The target is the phosphopantetheine-binding protein from Corynebacterium.

Target sequence: MTEENAVNNHTNEPQLTRESMKAGVGKIMNIPADQVEENESLVDQGLDSLRLVTLIEEWRTDGADIDFHAFLEADTLNEWYELLHI

Starting antibody Fv, with heavy (HC) and light (LC) chains each numbered sequentially: VH: QVQLVQSGAEVRKPGASVKVSCKASGDGFGVNILSWVRQAPGQGLEWMGSILAIIDVTAYAQKFQGRVTITADESTSTAYMELSSLRSEDTAIYYCAREMKLRSPLGSWGKGTLVTVSS VL: DIQMTQSPSTLSASIGDRVTITCRASEGIKNRVAWYQQKPGKAPKLLIYKASNLQSGAPSRFSGSGSGTDFTLTISSLQPDDFATYYCQQESSLYGTFGGGTKLEIK

Predicted structure:
């Protein structure tokens, strides 16, 4: 293992998985994670602009490589997974 | 409920710049997309660009890239559109409009600002 | 930028007619289409969102359909108040290309 591999930008616990993102969405919308529909419009499920920006900023601060332009155009949680290749 | 109040009519010569303002009343200025749309006399609607002010993200129509600058001042809830290197073809009514929900159509429109470009 | 191709550019019709206006996107946009009505000297007014949902306050004679790349706006029985210009637009957060418009005139 090289020094870069041993001390990659994930020396903290990995932050973004499908499970953690689904849970984050549930938390910001104040609903249980298992009630979040991954293939339905997030806006139709109650996500507003402030909550969306808050989630994206939080995930960026945790080190995720998030393109705001692409995320703002995506409609569903599954589309976000695709943008992040997870 | 948002109301969008635009600055008054402008007259410019070719080659000049113009800056139009759009003051939003009500909640949500920085967290909702604000767009600029123009309409030349007898012509259709033409989207120019948009801004999400809270994170300072803009997008511009390819046609206007390099000539248009959209900015916002959150302290005054005011957006601005500046169009440079004006031509007679830029004579139009310039609207600001705002989505009511993220990823939604433009539900609130200003009354428009006439910009006339003539020698 | 995607392209929104709207047809026809002008349509003549009589009161009571069924009118259909079409819009084609240059790439698939799911159901992300809005329709606007504009009368001379006024800002556009939203009629339809997400291809088929009628905006609050819009008359029930207006309907929208389509998905992917091909969309239609239909007026089931044309009324005098409906003579206006109609525009489709891609629904997007940051982008919003309009179709070229359809001017609906009295025959």
């Amino acid at each position: 293992m090289t020094e870069e591999n041993a001390v990659n930008n994930h020396t903290n616990e990995p932050q973004l998985t499908r499970e953690s993102m689904k849970a984050g969405v549930g938390k910001i919308m104040n609903i249980p994670a298992d009630q979040v529909e991954e293939n339905e419009s997030l806006v139709d499920q109650g996500l507003d602009s402030l909550r969306l920006v808050t989630l994206i900023e939080e995930w960026r601060t945790d080190g995720a490589d998030i393109d705001f332009h692409a995320f703002l155009e995506a409609d569903t949680l599954n589309e976000w997974y695709e943008l992040l290749h997870i | 409920q948002v109301q969008l109040v635009q600055s008054g009519a402008e007259v410019r010569k070719p080659g000049a710049s113009v800056k139009v303002s759009c003051k939003a009343s009500g909640d949500g200025f920085g967290v909702n997309i604000l767009s600029w749309v123009r309409q030349a006399p007898g012509q259709g609607l033409e989207w120019m660009g948009s801004i999400l002010a809270i994170i300072d993200v803009t997008a511009y129509a390819q046609k206007f890239q390099g000539r248009v600058t959209i900015t916002a001042d959150e302290s005054t809830s005011t957006a601005y559109m500046e169009l440079s290197s004006l031509r007679s073809e830029d004579t139009a009514i310039y609207y600001c409009a705002r989505e009511m929900k993220l990823r939604s159509p433009l539900g609130s429109w200003g009354k428009g600002t006439l910009v006339t470009v003539s020698s | 930028d995607i392209q929104m191709t709207q047809s026809p550019s002008t349509l003549s019709a009589s009161i009571g007619d069924r009118v259909t206006i079409t819009c084609r996107a240059s790439e698939g946009i799911k159901n992300r289409v809005a329709w606007y009505q504009q009368k001379p000297g006024k800002a556009p007014k939203l009629l339809i969102y997400k291809a088929s949902n009628l905006q609050s306050g819009a008359p029930s004679r207006f309907s929208g359909s389509g998905s992917g790349t091909d969309f239609t706006l239909t007026i089931s029985s044309l009324q005098p108040d409906d003579f206006a210009t109609y525009y489709c637009q891609q629904e997007s957060s940051l982008y919003g290309t309009f179709g070229g418009g359809t001017k609906l005139e009295i025959k």

All structures and outcomes here are computed rather than measured, so every judgment about binding is a prediction.

What happens when HC R103K and LC R32Y are made together? HC R103 hydrogen-bonds to the backbone of target L72 and A74 and touches A74 and D75. LC R32 forms a salt bridge with target D75 and bonds to the E73 backbone.

Result: The calculation favors the pair, which becomes the baseline. HC K103 touches target V43 and bonds to the E73 backbone, LC Y32 rests against D75 and hydrogen-bonds to it, and LC Y95 gains contact with E73. Two bulky cations may have crowded this acidic loop, but neither edit can be credited alone.

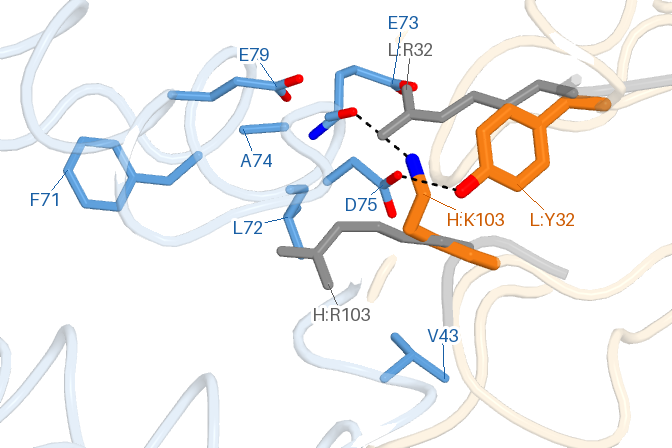
HC R103K and LC R32Y near target V43, E73 and D75, with old side chains gray, new ones orange and target residues blue. The close-ups each come from a single predicted structure, whose polar contacts are dashed; the text counts only contacts that most of the models share.

How does HC I55T fare? The isoleucine in CDR-H2 lies against target V53 and F68.

Result: The calculation has no real preference, and the baseline stays. Threonine keeps F68 but loses V53, while HC L102 picks up target L72. A smaller branched side chain apparently suffices here.

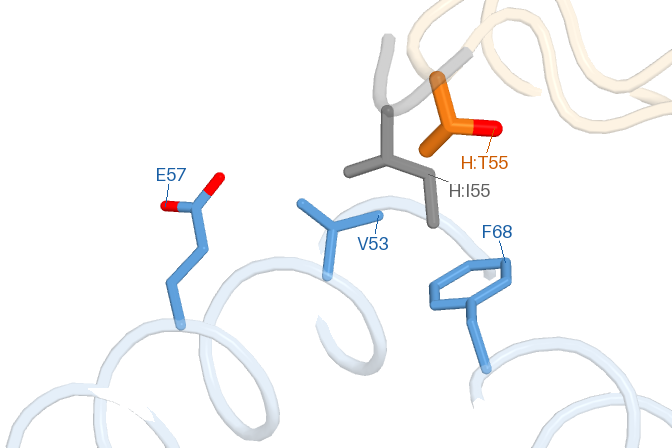
HC I55T with target V53, E57 and F68.

What about HC K103N? This CDR-H3 lysine touches target V43 and bonds to the E73 backbone.

Result: The edit is strongly disfavored, and no reliable binding pose emerges. Asparagine is short and neutral, so it probably cannot span the same distance or complement the nearby acids.

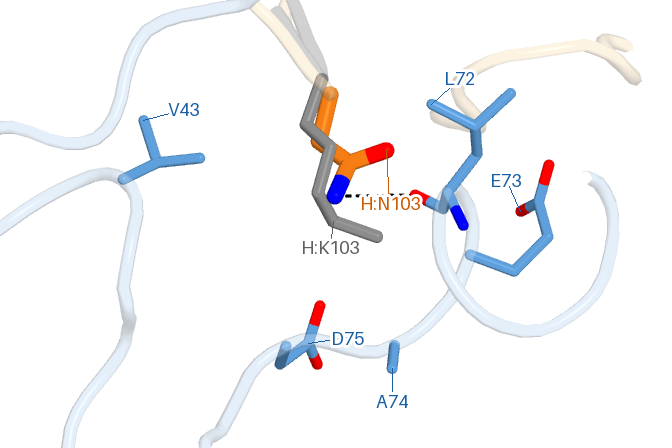
HC K103N with target V43, E73 and D75.

How does HC K103Y compare, replacing the same link to target V43 and E73?

Result: Tyrosine is disfavored by the calculation. It touches target V43 and L72 and bonds to the L72 and A74 backbone, while HC I55 loses target V53. Its length may preserve a pose, but it lacks lysine's charge and flexibility.

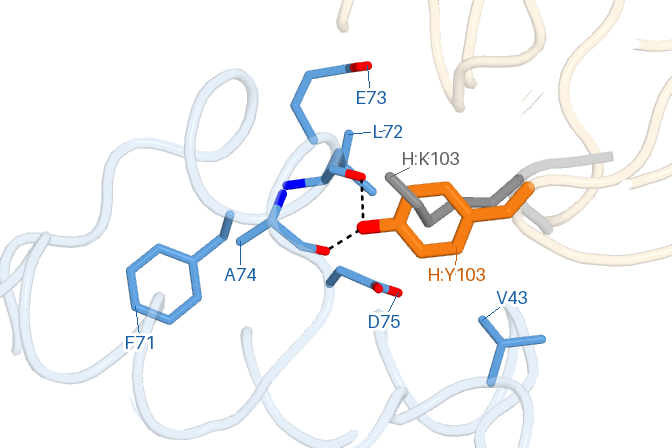
HC K103Y with target V43, L72, E73 and A74.

What does HC L52G do? The CDR-H2 leucine sits against L72 on a target helix.

Result: The calculation strongly disfavors it and cannot place the binder with confidence. Removing the side chain likely leaves a hole in a hydrophobic contact, and may also loosen the loop.

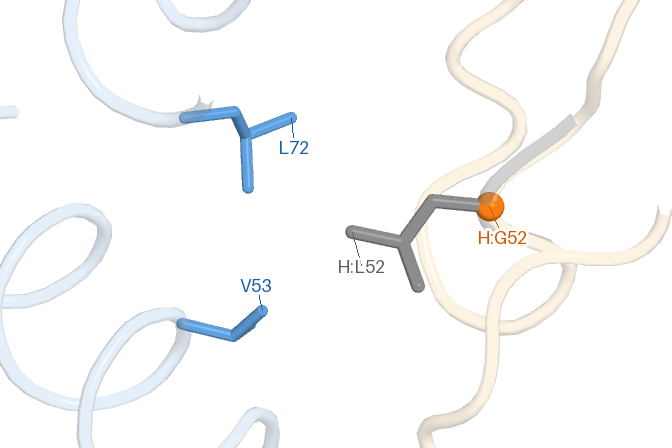
HC L52G laid onto the earlier design's pose, with target V53 and L72.

What follows from LC K30H? In the baseline, this CDR-L1 lysine forms salt bridges with target D75 and E79.

Result: This design is disfavored. Histidine makes no lasting contact with the target, probably because it is shorter and mostly uncharged at neutral pH.

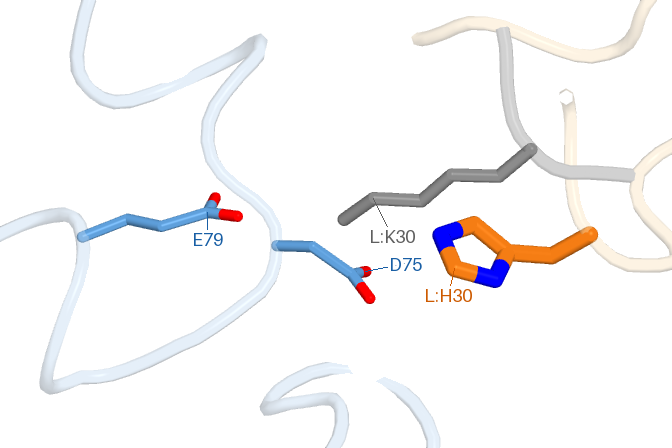
LC K30H with target D75 and E79.

How is HC L102A received? The leucine in CDR-H3 nestles against target S49 and L52.

Result: Alanine is heavily disfavored, leaving no dependable pose. A methyl group presumably cannot fill the space that leucine occupies against this helix.

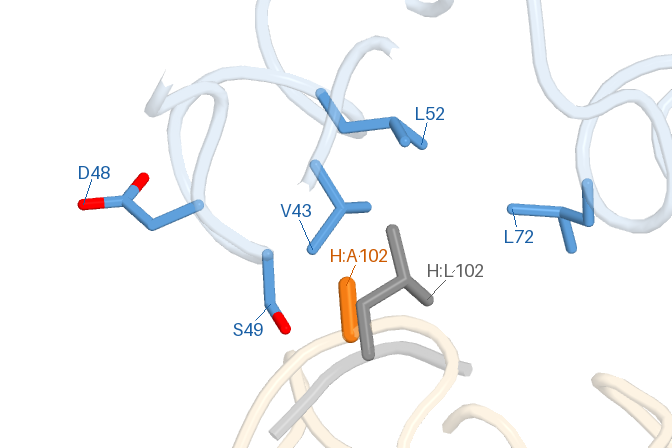
HC L102A with target V43, S49, L52 and L72.

What comes of HC V31N? This CDR-H1 valine makes a backbone hydrogen bond to target S49.

Result: The edit is neither favored nor disfavored, and it is not carried forward. The bond persists, and HC K103 gains contact with target D75. The tolerance fits a contact made through the main chain.

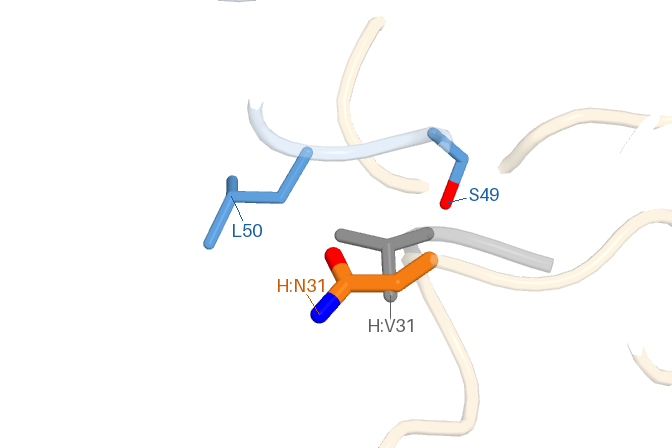
HC V31N with target S49 and L50.

What if HC L52Y replaces the leucine that rests on target L72?

Result: The calculation disfavors the change. Tyrosine meets target V53 and F68 instead, and HC F29, I33 and I54 gain contacts. However, HC V31 loses its bond to target S49, and HC V57 and T58 both lose target H69. The larger ring seems to shift the fit of the heavy chain.

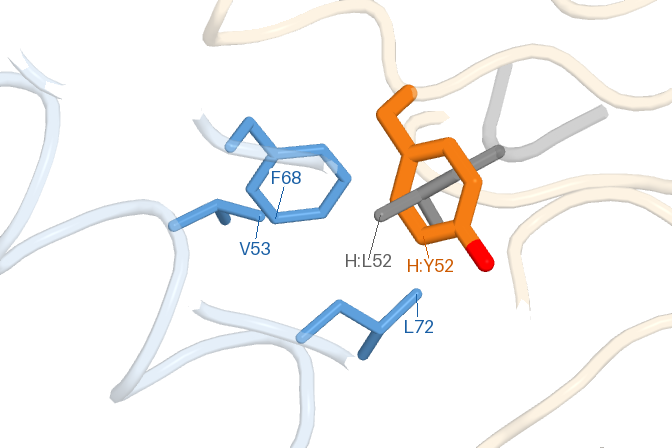
HC L52Y with target V53, F68 and L72.

Where does HC K101G lead? In the baseline, this CDR-H3 lysine has no consistent target contact.

Result: Glycine is favored by the calculation and joins the baseline. It makes no steady contact either, but HC L52 now reaches target S49 and HC K103 touches target D75. The benefit is probably indirect, with glycine letting the loop settle differently.

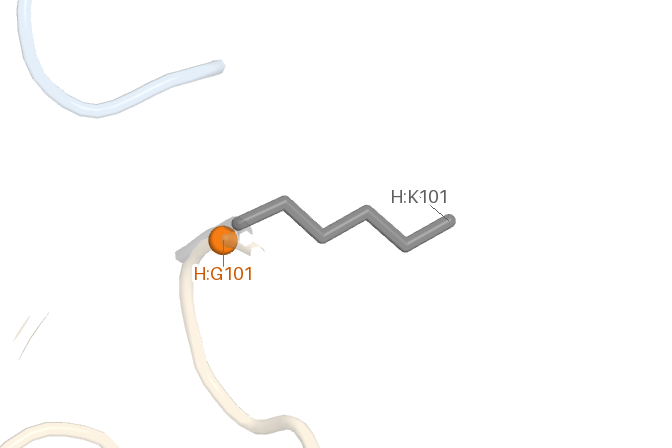
HC K101G, with no target residue close enough to be drawn.

How do HC V31I and HC V57H perform together? HC V31 bonds through the backbone to target S49 and touches L50, while HC V57 in CDR-H2 leans on target H69.

Result: The combination is strongly disfavored. Both new residues keep those contacts, and HC K103 gains a salt bridge to target D75 and a bond to the A74 backbone. Yet HC L52 loses target S49 and L72, and HC T58 loses its backbone bond to target H69. Those losses may explain the drop, though this design cannot separate the edits.

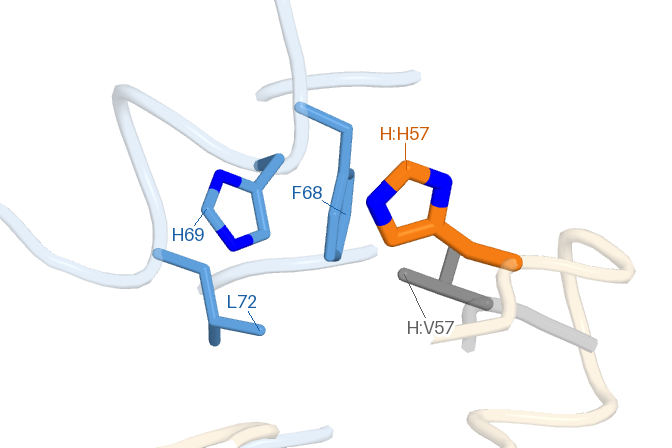
HC V57H with target F68, H69 and L72.

What does HC V57H do alone, replacing the valine beside target H69?

Result: The calculation strongly disfavors it here too. Histidine moves to target F68, as does HC L52, which leaves target L72. The HC T58 bond to target H69 and the HC K103 contact with target D75 also go. This edit is enough for a large drop, probably because the ring displaces CDR-H2.

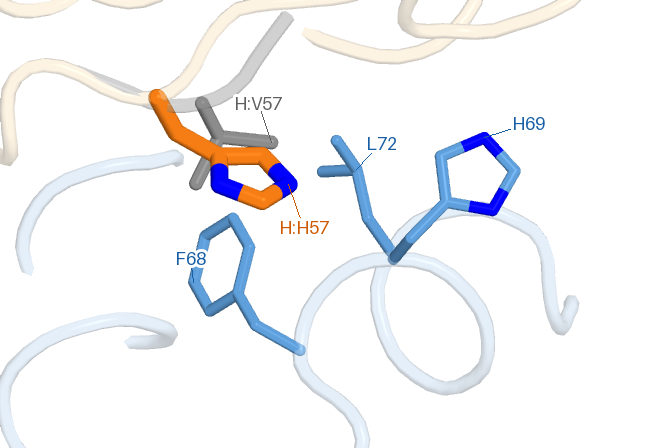
HC V57H with target F68, H69 and L72.

What happens with HC L52D plus LC L94I? HC L52 touches target S49 and L72. LC L94, in CDR-L3, lies against target H69 and L72 and makes a backbone bond to E73.

Result: The pair is heavily disfavored, and no trustworthy pose is found. A charged aspartate against target L72 is the likelier cause, given the other edits at HC 52, but LC L94I is never tested alone.

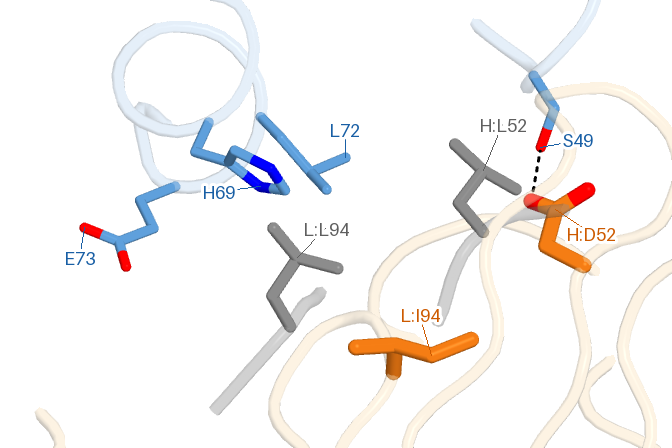
HC L52D and LC L94I with target S49, H69, L72 and E73.

How does LC S93Y turn out? The CDR-L3 serine touches target L72, hydrogen-bonds to its backbone and makes a backbone bond to E73.

Result: Tyrosine is strongly disfavored by the calculation. It lies against both residues but makes neither bond, and the heavy chain's contacts rearrange. The ring is probably too large for the close approach that serine allows.

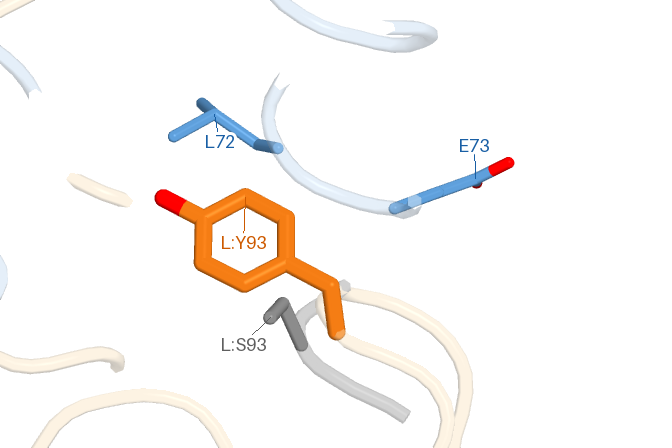
LC S93Y with target L72 and E73.

What about LC S92G next door? This serine hydrogen-bonds to target E73.

Result: The calculation favors the edit, and it enters the baseline. Glycine only grazes E73, so the contacts do not explain the gain. Extra backbone freedom in CDR-L3 is one possibility.

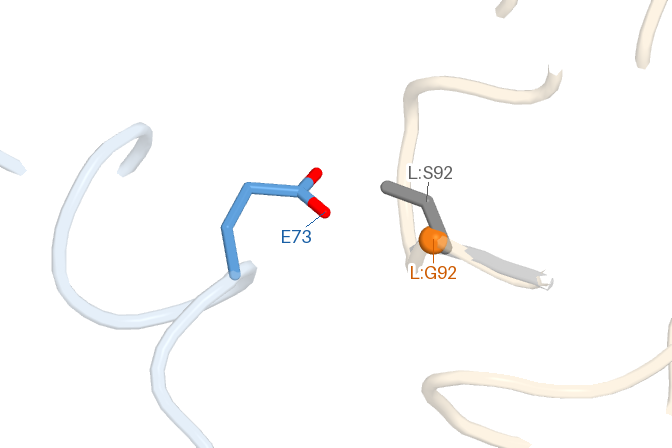
LC S92G with target E73.

What does HC N32H with HC V57H give? HC N32 in CDR-H1 has no stable target contact, while HC V57 touches target F68 and H69.

Result: This design is strongly disfavored. HC H32 stays out of steady contact, and HC H57 keeps only target H69. HC T58 again loses its bond to that residue, and LC Y95 loses target E73. The pattern resembles HC V57H alone, leaving the effect of HC N32H unknown.

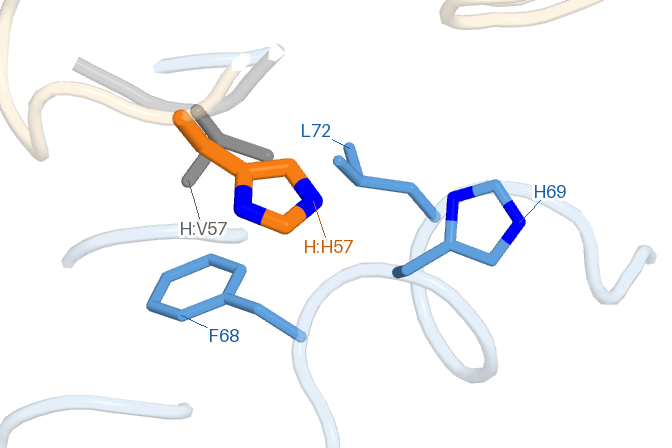
HC V57H with target F68, H69 and L72.

The best design overall carries HC K101G, HC R103K, LC R32Y and LC S92G. The calculation strongly favors it over the start, and its predicted interface is confident.

Final sequence: VH: QVQLVQSGAEVRKPGASVKVSCKASGDGFGVNILSWVRQAPGQGLEWMGSILAIIDVTAYAQKFQGRVTITADESTSTAYMELSSLRSEDTAIYYCAREMGLKSPLGSWGKGTLVTVSS VL: DIQMTQSPSTLSASIGDRVTITCRASEGIKNYVAWYQQKPGKAPKLLIYKASNLQSGAPSRFSGSGSGTDFTLTISSLQPDDFATYYCQQEGSLYGTFGGGTKLEIK

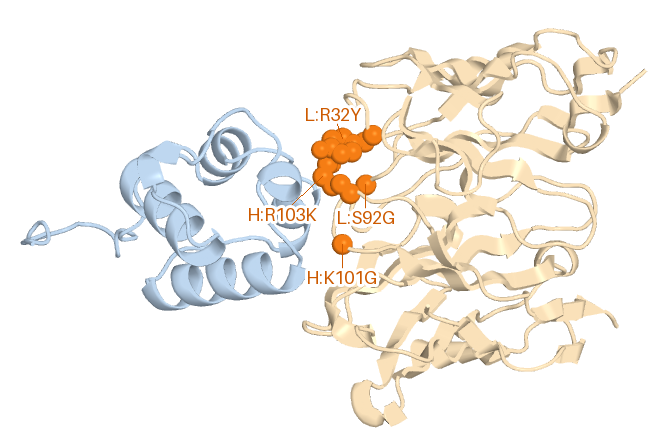
The whole final complex, with the target pale blue, the binder pale orange and side chains that differ from the start as orange spheres.

What does this target want from a binder? The predictions favor closely fitted aliphatic side chains on its helices: leucine at HC 102 against target V43, L47, S49 and L52, leucine at HC 52 against target S49 and L72, and valine at HC 57 against target F68 and H69. LC L94 also covers target H69 and L72, while a small serine at LC 93 bonds to target L72 and E73.

For the acidic surface, they favor long, positive side chains, with LC K30 bridging target D75 and E79 and HC K103 beside target E73 and D75. The best design also pairs LC K50 with target D44, and LC Y32 with target S41 and D75. Glycine is preferred at HC 101 and LC 92, while HC 31 tolerates asparagine and HC 55 tolerates threonine.

The predictions argue against stripping back the leucines at HC 52 and 102, placing rings at HC 52, HC 57 or LC 93, or swapping the lysines at HC 103 and LC 30 for neutral residues. New contacts do not appear to compensate when an edit disturbs the fit around target H69 and L72.